The site on the alkyl hydroperoxide reductase AhpD from Pseudomonadota posed a problem of mixed chemistry. Its largely helical surface set aromatic rings and methionines beside lysines, arginines and other polar side chains, so a binder had to cover greasy patches while leaving the polar groups with partners or access to water.

Target sequence: MNVHTTINHYESGAQIMTALQGVEATIAATGFDEKLHHLILLRASQINGCGFCVKMHTRDARKAGETNERLDHLIIWRHCDDFSEKEKLAFEWTEALTELNKEDQLSRLRQELKKHYSDQEISTLTAMVGMINLWNRIAISNH

Starting minibinder, 73 residues: NPAKKIAELLKEYKEGEEPFDELAKKIKKYVEENKLDPVKVLNSAADYYAEQYEDEGKKEVNDIIDFVMMRIQ

Modelled complex:
């Protein structure tokens, strides 16, 4: 592939890329559940159709101790017993903030999240979802 | 040839099961030890890869390179 037909973001938008890396470092420093973090990034990437992103997050999740069964079943998380209620709420939040259907009842879902997560954790989860959607869009924009 | 070396690392990652963080660490170490410009050498590696290993069309390699640049700062 000739990369000259795409945008080299680290040449043309270097300051923006540096700032985004700072956000990632801040998110990592919160101590949010590492395994869940990988699954959130993977689920959004599946919805957005970023093939490289799916491969990367799958491999990173596996390194963090995730099982093949849970990875295989993530796309059907609503219909399997592999995930806890706490995890399923995070996946639902991820999907809601990725698809952004106008009919979604985000306030009700946020109330359910508060039963399992602190406000700080919900803020971090929300930022994680925003960031993965941003990275997926950057990657897809050069396809 | 730095472009060739990095292209070989990309090929191994693409074809194997290596976690992305390990690939990024290897490329970072190589770039730093040889005092290379990461942008220039990764672009050259993409060109080398396309010529030697893959046909035209959309390729995972461009995504790998973008995300490696994110990690090797």
């Amino acid at each position: 592939m000739n990369v000259h037909t795409t945008i080299n973001h680290y040449e043309s938008g270097a300051q923006i890329m540096t700032a985004l890396q700072g956000v990632e470092a801040t998110i990592a420093a919160t101590g949010f559940d590492e395994k869940l973090h990988h699954l959130i990034l993977l689920r959004a990437s599946q919805i957005n159709g970023c093939g490289f992103c799916v491969k990367m997050h799958t491999r990173d999740a596996r390194k963090a101790g995730e099982t093949n069964e849970r990875l295989d079943h993530l796309i059907i998380w609503r219909h399997c017993d592999d995930f806890s209620e706490k995890e399923k709420l995070a996946f639902e939040w991820t999907e809601a903030l990725t698809e952004l259907n106008k009919e979604d009842q985000l306030s009700r879902l946020r109330q359910e999240l508060k039963k399992h997560y602190s406000d700080q954790e919900i803020s971090t989860l929300t930022a994680m979802v925003g960031m993965i959607n941003l990275w997926n869009r950057i990657a897809i924009s050069n396809h | 040839n730095p472009a060739k070396k990095i292209a070989e690392l990309l090929k191994e990652y693409k074809e194997g099961e290596e976690p992305f963080d390990e690939l990024a660490k290897k490329i970072k170490k190589y770039v730093e030890e040889n005092k290379l410009d990461p942008v220039k050498v990764l672009n050259s590696a993409a060109d080398y890869y396309a010529e030697q290993y893959e046909d035209e069309g959309k390729k995972e390699v461009n995504d790998i390179i973008d995300f490696v640049m994110m990690r090797i700062q």

Nothing was measured at the bench: every structure and every outcome came from computation.

In the starting model, the binder's Phe20 and Phe67 lay against the target's Phe52 and Met56. The end of binder helix 1 and the following loop met target Arg59, while helix 3 reached target Tyr10. Each mutant was made from, and compared with, the best design so far, called the parent.

## Mutant 1: M70I

Met70, in binder helix 4, rested against the target's Gln21 and Trp135 and made backbone hydrogen bonds with its Tyr10 and Gln21. Compared with the parent, M70I was predicted to enhance affinity greatly, and it was carried forward.

Ile70 kept the Gln21 and Trp135 contacts, lost the Tyr10 bond and added packing on target Met17. Binder Asp66 also gained a hydrogen bond to target Asn142. A compact, branched side chain probably fitted this hydrophobic patch better than flexible methionine.

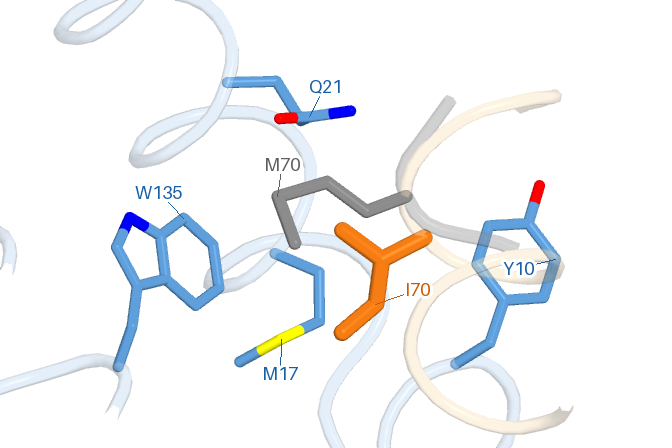
M70I, with the old side chain in gray, the new one in orange, and target Tyr10, Met17, Gln21 and Trp135 in blue. The close-ups each come from a single predicted structure, whose polar contacts are dashed; the discussion ignores those that don't recur across predictions.

## Mutant 2: I64P

Ile64, in binder helix 4, lay against target Phe52. The model indicated severely impaired binding for I64P, and the parent was kept.

The mutant could not be placed reliably on the target. Proline lacks the amide hydrogen that a helix needs, so it likely distorted a helix bearing much of the interface.

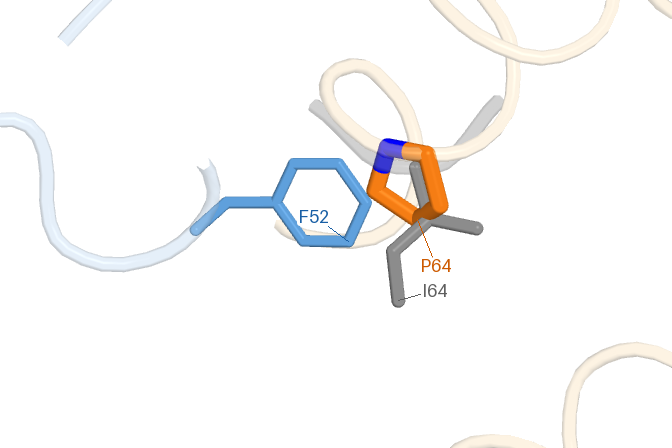
I64P beside target Phe52.

## Mutant 3: G16D

Gly16, in the binder loop after helix 1, made a backbone hydrogen bond with target Arg59. G16D was classed computationally as strongly affinity-lowering and was dropped.

No trustworthy complex emerged. An acid near arginine might seem attractive, but glycine can adopt backbone angles that are costly for other residues, and the loop may have needed that freedom.

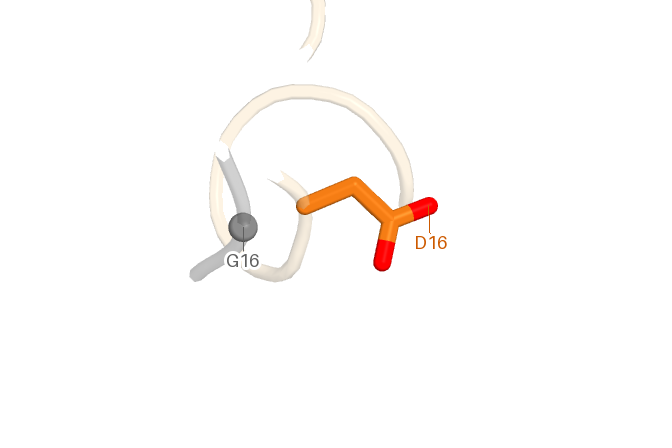
G16D, with no target residue near enough to be drawn.

## Mutant 4: E18Q and R71P

The binder's loop residue Glu18 made a backbone hydrogen bond with target Arg59, while Arg71, in helix 4, only grazed target Gln21. Together, E18Q and R71P were predicted to reduce affinity sharply, and neither was kept.

The binding mode became uncertain. Proline may have disturbed the helix beside binder Ile70, or the lost loop charge may have mattered; the two effects could not be separated.

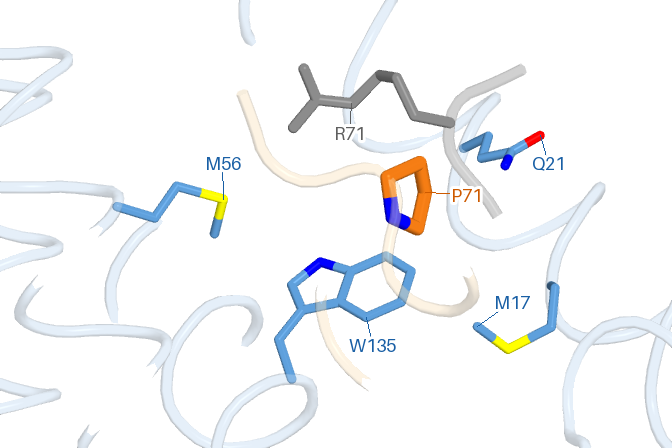
R71P with target Met17, Gln21, Met56 and Trp135.

## Mutant 5: Y13Q and N43S

Tyr13, in binder helix 1, leaned on target Arg59 and shared a backbone hydrogen bond with it. Asn43, in helix 3, had bonded to target Asn8 at the start but had no stable partner in this parent. Modelled binding was far poorer with Y13Q and N43S, so the parent stood.

No dependable pose was found. Losing the ring against the arginine was a plausible cause, although neither replacement was tested alone.

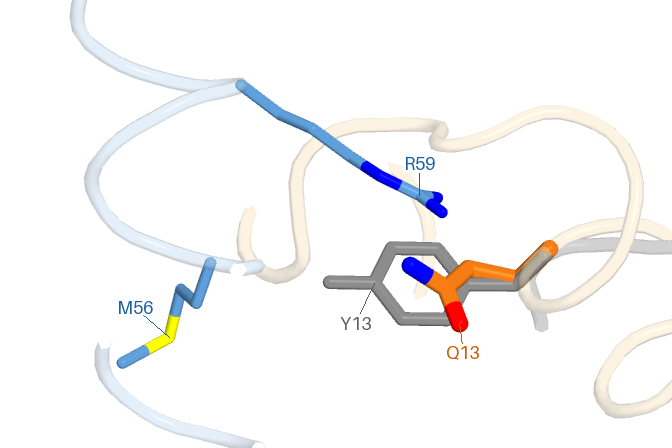
Y13Q, laid onto the parent's pose, with target Met56 and Arg59.

## Mutant 6: I70F

Binder Ile70 sat among the target's Met17, Gln21 and Trp135. The prediction marked I70F as strongly affinity-lowering, and isoleucine stayed.

Phe70 kept the Gln21 and Trp135 contacts but touched target Tyr10 in place of Met17. Elsewhere, the binder lost Glu17's salt bridge to target Arg62, Asp63's packing on target His143 and Asp66's hydrogen bond to target Asn142. These scattered losses suggested that the ring was too bulky and shifted the binder.

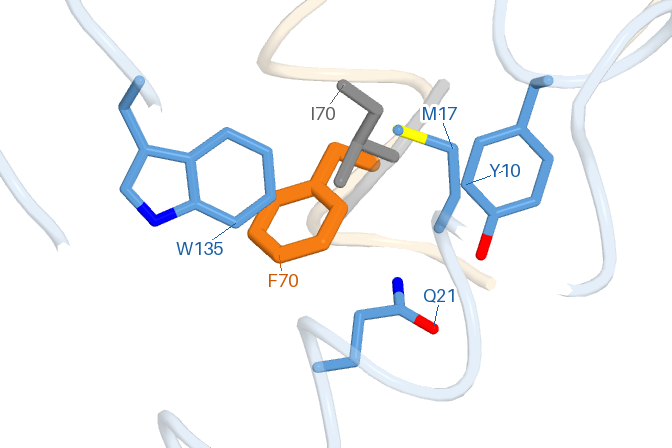
I70F among target Tyr10, Met17, Gln21 and Trp135.

## Mutant 7: N43Y

Asn43, in binder helix 3, had no lasting contact with the target. Relative to the parent, N43Y was expected to reduce affinity greatly, and it was discarded.

The model settled on no reliable arrangement, so contacts could not explain the result. There may have been too little room for a ring beside the target's N-terminal segment.

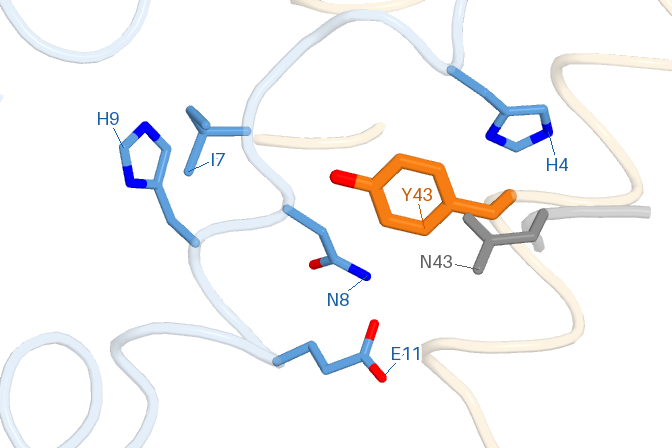
N43Y near target His4, Ile7, Asn8, His9 and Glu11.

## Mutant 8: K59E

Lys59, in binder helix 4, only brushed target His143. The model showed improved binding for K59E, and this mutant became the parent.

Glu59 lay against His143 and hydrogen-bonded to it. A carboxylate can accept a hydrogen bond from histidine, which probably made it a better partner than the positively charged lysine.

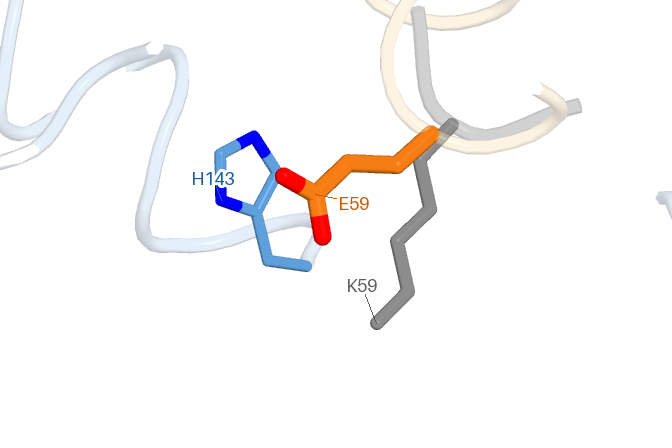
K59E beside target His143.

## Mutant 9: P19V

Pro19, in the binder loop before helix 2, rested on target Lys63. P19V was computed to be affinity-enhancing and was carried forward.

Val19 touched both Arg59 and Lys63 of the target, and binder Lys14 gained a backbone hydrogen bond with target Lys55. In exchange, binder Tyr13 lost its packing on Arg59, as did binder Ile70 on target Gln21 and Trp135. Valine may have let the loop adjust while covering the hydrocarbon stems of the basic side chains.

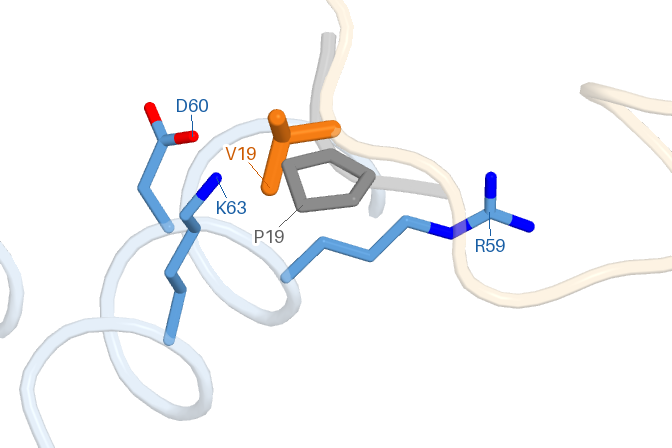
P19V with target Arg59, Asp60 and Lys63.

## Mutant 10: E18D

Binder Glu18 still held target Arg59 through a backbone hydrogen bond. E18D was predicted to leave affinity far below the parent's and was not kept.

The complex could no longer be modelled with confidence. The charge was unchanged, and a backbone contact did not explain such sensitivity. Perhaps the shorter aspartate favored another loop shape by bonding to nearby backbone amides.

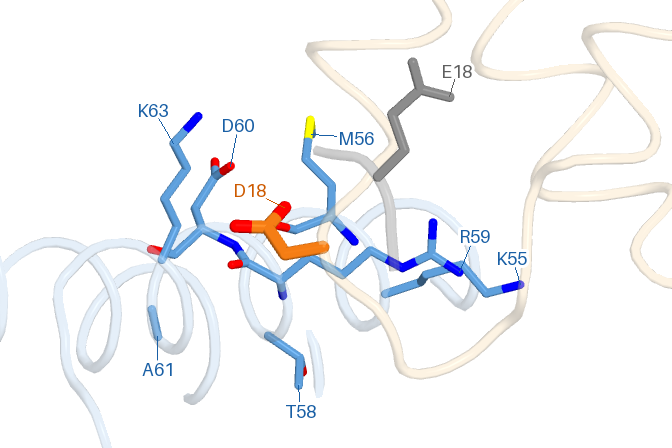
E18D, laid onto the parent's pose, near target residues including Lys55, Arg59, Asp60 and Lys63.

## Mutant 11: A46G and M69G

Ala46, in binder helix 3, had no persistent target contact, while Met69, in helix 4, lay on target Tyr10. Modelled binding improved with A46G and M69G, and both passed into the parent.

Gly46 remained without a partner, and Gly69 scarcely reached Tyr10. However, binder Leu42 now packed against that ring, binder Asn43 regained its hydrogen bond to target Asn8, and binder Tyr13 settled back on target Arg59. Glycine usually costs helix stability, but removing bulk may have let helix 3 approach the target. Neither replacement could be credited alone.

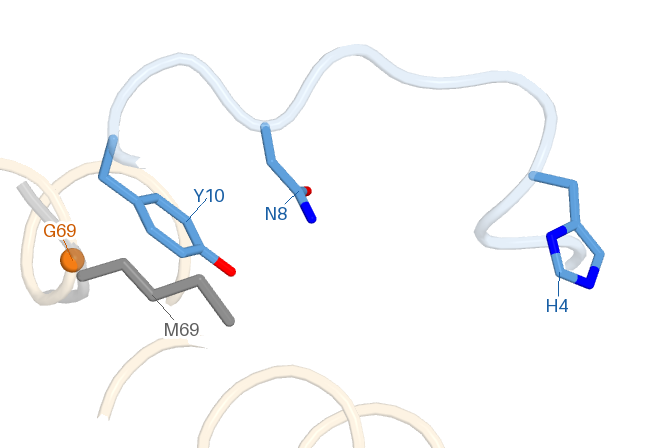
M69G with target His4, Asn8 and Tyr10.

## Mutant 12: I70M

In this parent, binder Ile70 touched the target's Tyr10, Met17, Gln21 and Trp135, with a backbone hydrogen bond to Gln21. The reversion I70M was classed by the model as affinity-lowering, so isoleucine was retained.

Met70 reached only Tyr10 and Met17. Isoleucine had now outranked methionine in two backgrounds, supporting the inference that shape mattered here as well as hydrophobicity.

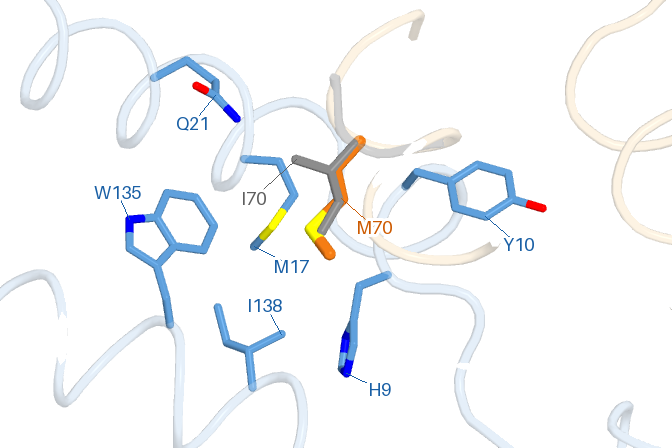
I70M among target His9, Tyr10, Met17, Gln21, Trp135 and Ile138.

## Mutant 13: N62A

Asn62, in binder helix 4, had no consistent target partner in the parent. N62A was predicted to preserve affinity, and the parent was left unchanged.

Ala62 just skimmed target Met1. The position seemed peripheral, with little to gain or lose from this replacement.

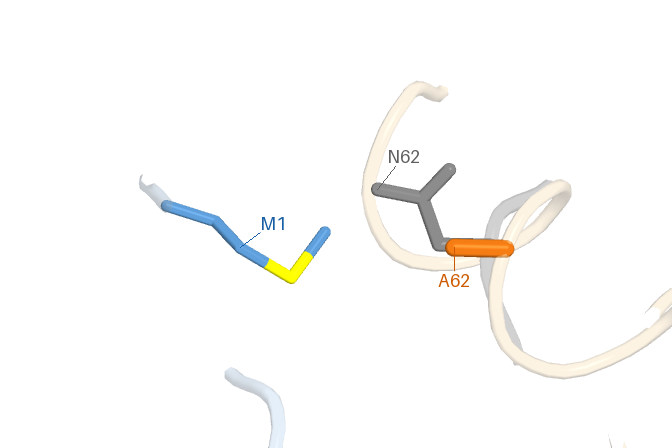
N62A near target Met1.

## Mutant 14: I64T

Binder Ile64 still rested against target Phe52. The model gave essentially unaltered binding for I64T, which was not adopted.

Thr64 kept that contact, and binder Glu60 also packed on Phe52, while binder Tyr13 lost its packing on target Arg59. Threonine branches like isoleucine and apparently covered enough of the ring. This tolerance suggested that proline's earlier penalty arose in the backbone.

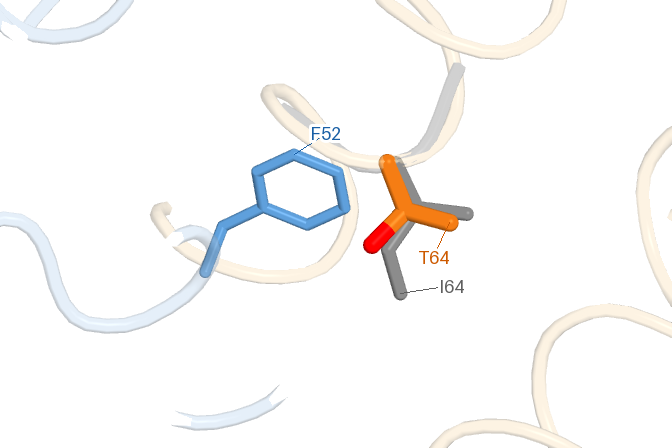
I64T beside target Phe52.

## Mutant 15: A50I

Ala50, in binder helix 3, made no sustained contact with the target. A50I was computed to be affinity-preserving, and the parent stood.

Ile50 made only glancing contact with target Val3, probably burying too little surface to matter.

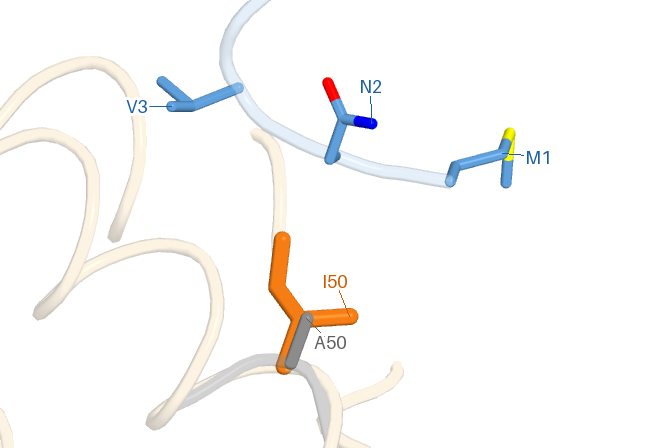
A50I near target Met1, Asn2 and Val3.

## Mutant 16: K58H

Lys58, in binder helix 4, lacked a stable target partner. K58H was expected to leave affinity about where the parent had it, and it was not carried forward.

His58 found no partner either, which likely explained the indifference to the change in charge and shape.

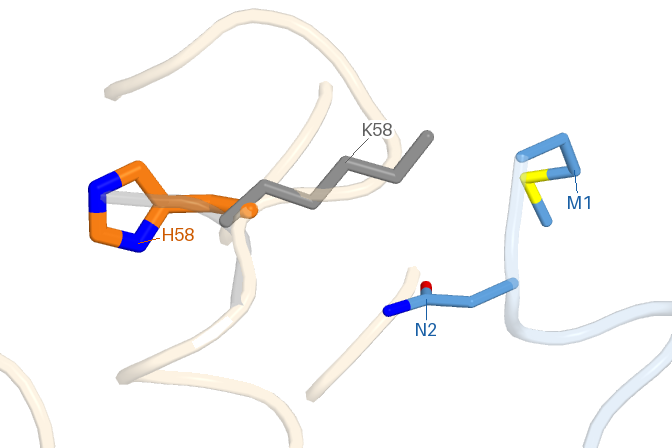
K58H near target Met1 and Asn2.

## The resulting design

The best design was mutant 11, which carried P19V, A46G, K59E, M69G and M70I. It was predicted to bind far better than the starting design, and its interface was modelled with confidence.

Final sequence: NPAKKIAELLKEYKEGEEVFDELAKKIKKYVEENKLDPVKVLNSAGDYYAEQYEDEGKEEVNDIIDFVGIRIQ

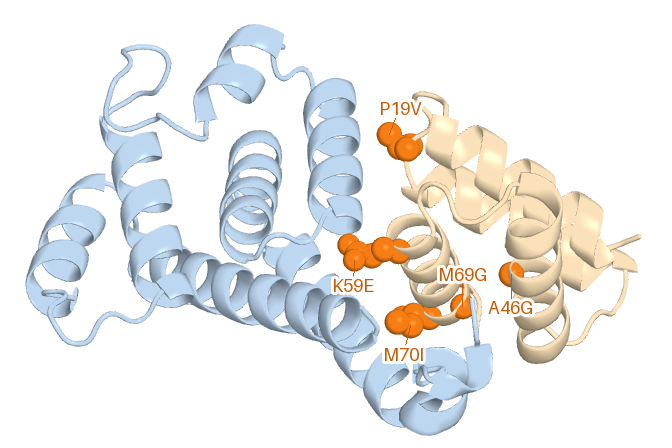
The final complex, with the target in pale blue, the binder in pale orange and the side chains that differ from the start as orange spheres.

## What this target wants

The predictions favored a hydrophobic center, with binder Phe20 and Phe67 covering target Phe52, Met56 and Trp135. At binder position 70 they preferred branched isoleucine to methionine or phenylalanine, whereas position 64 accepted isoleucine or threonine. At target Tyr10, they favored packing by binder Val39 and Leu42 and a hydrogen bond from Asn43, an arrangement seen with the paired glycines at 46 and 69.

At the polar edges, the predictions favored the binder acids Glu59 and Asp63 against target His143, Asp66 against target Asn142, and Glu60 against target Lys55. Target Arg59 was best met by backbone hydrogen bonds with binder Tyr13, Gly16 and Glu18, with a small branched side chain, Val19, alongside.

The replacements tried at binder positions 50, 58 and 62 made little predicted difference. The models argued against proline within helix 4, aromatic rings at 43 or 70, and aspartate at loop positions 16 or 18, even where it preserved the charge.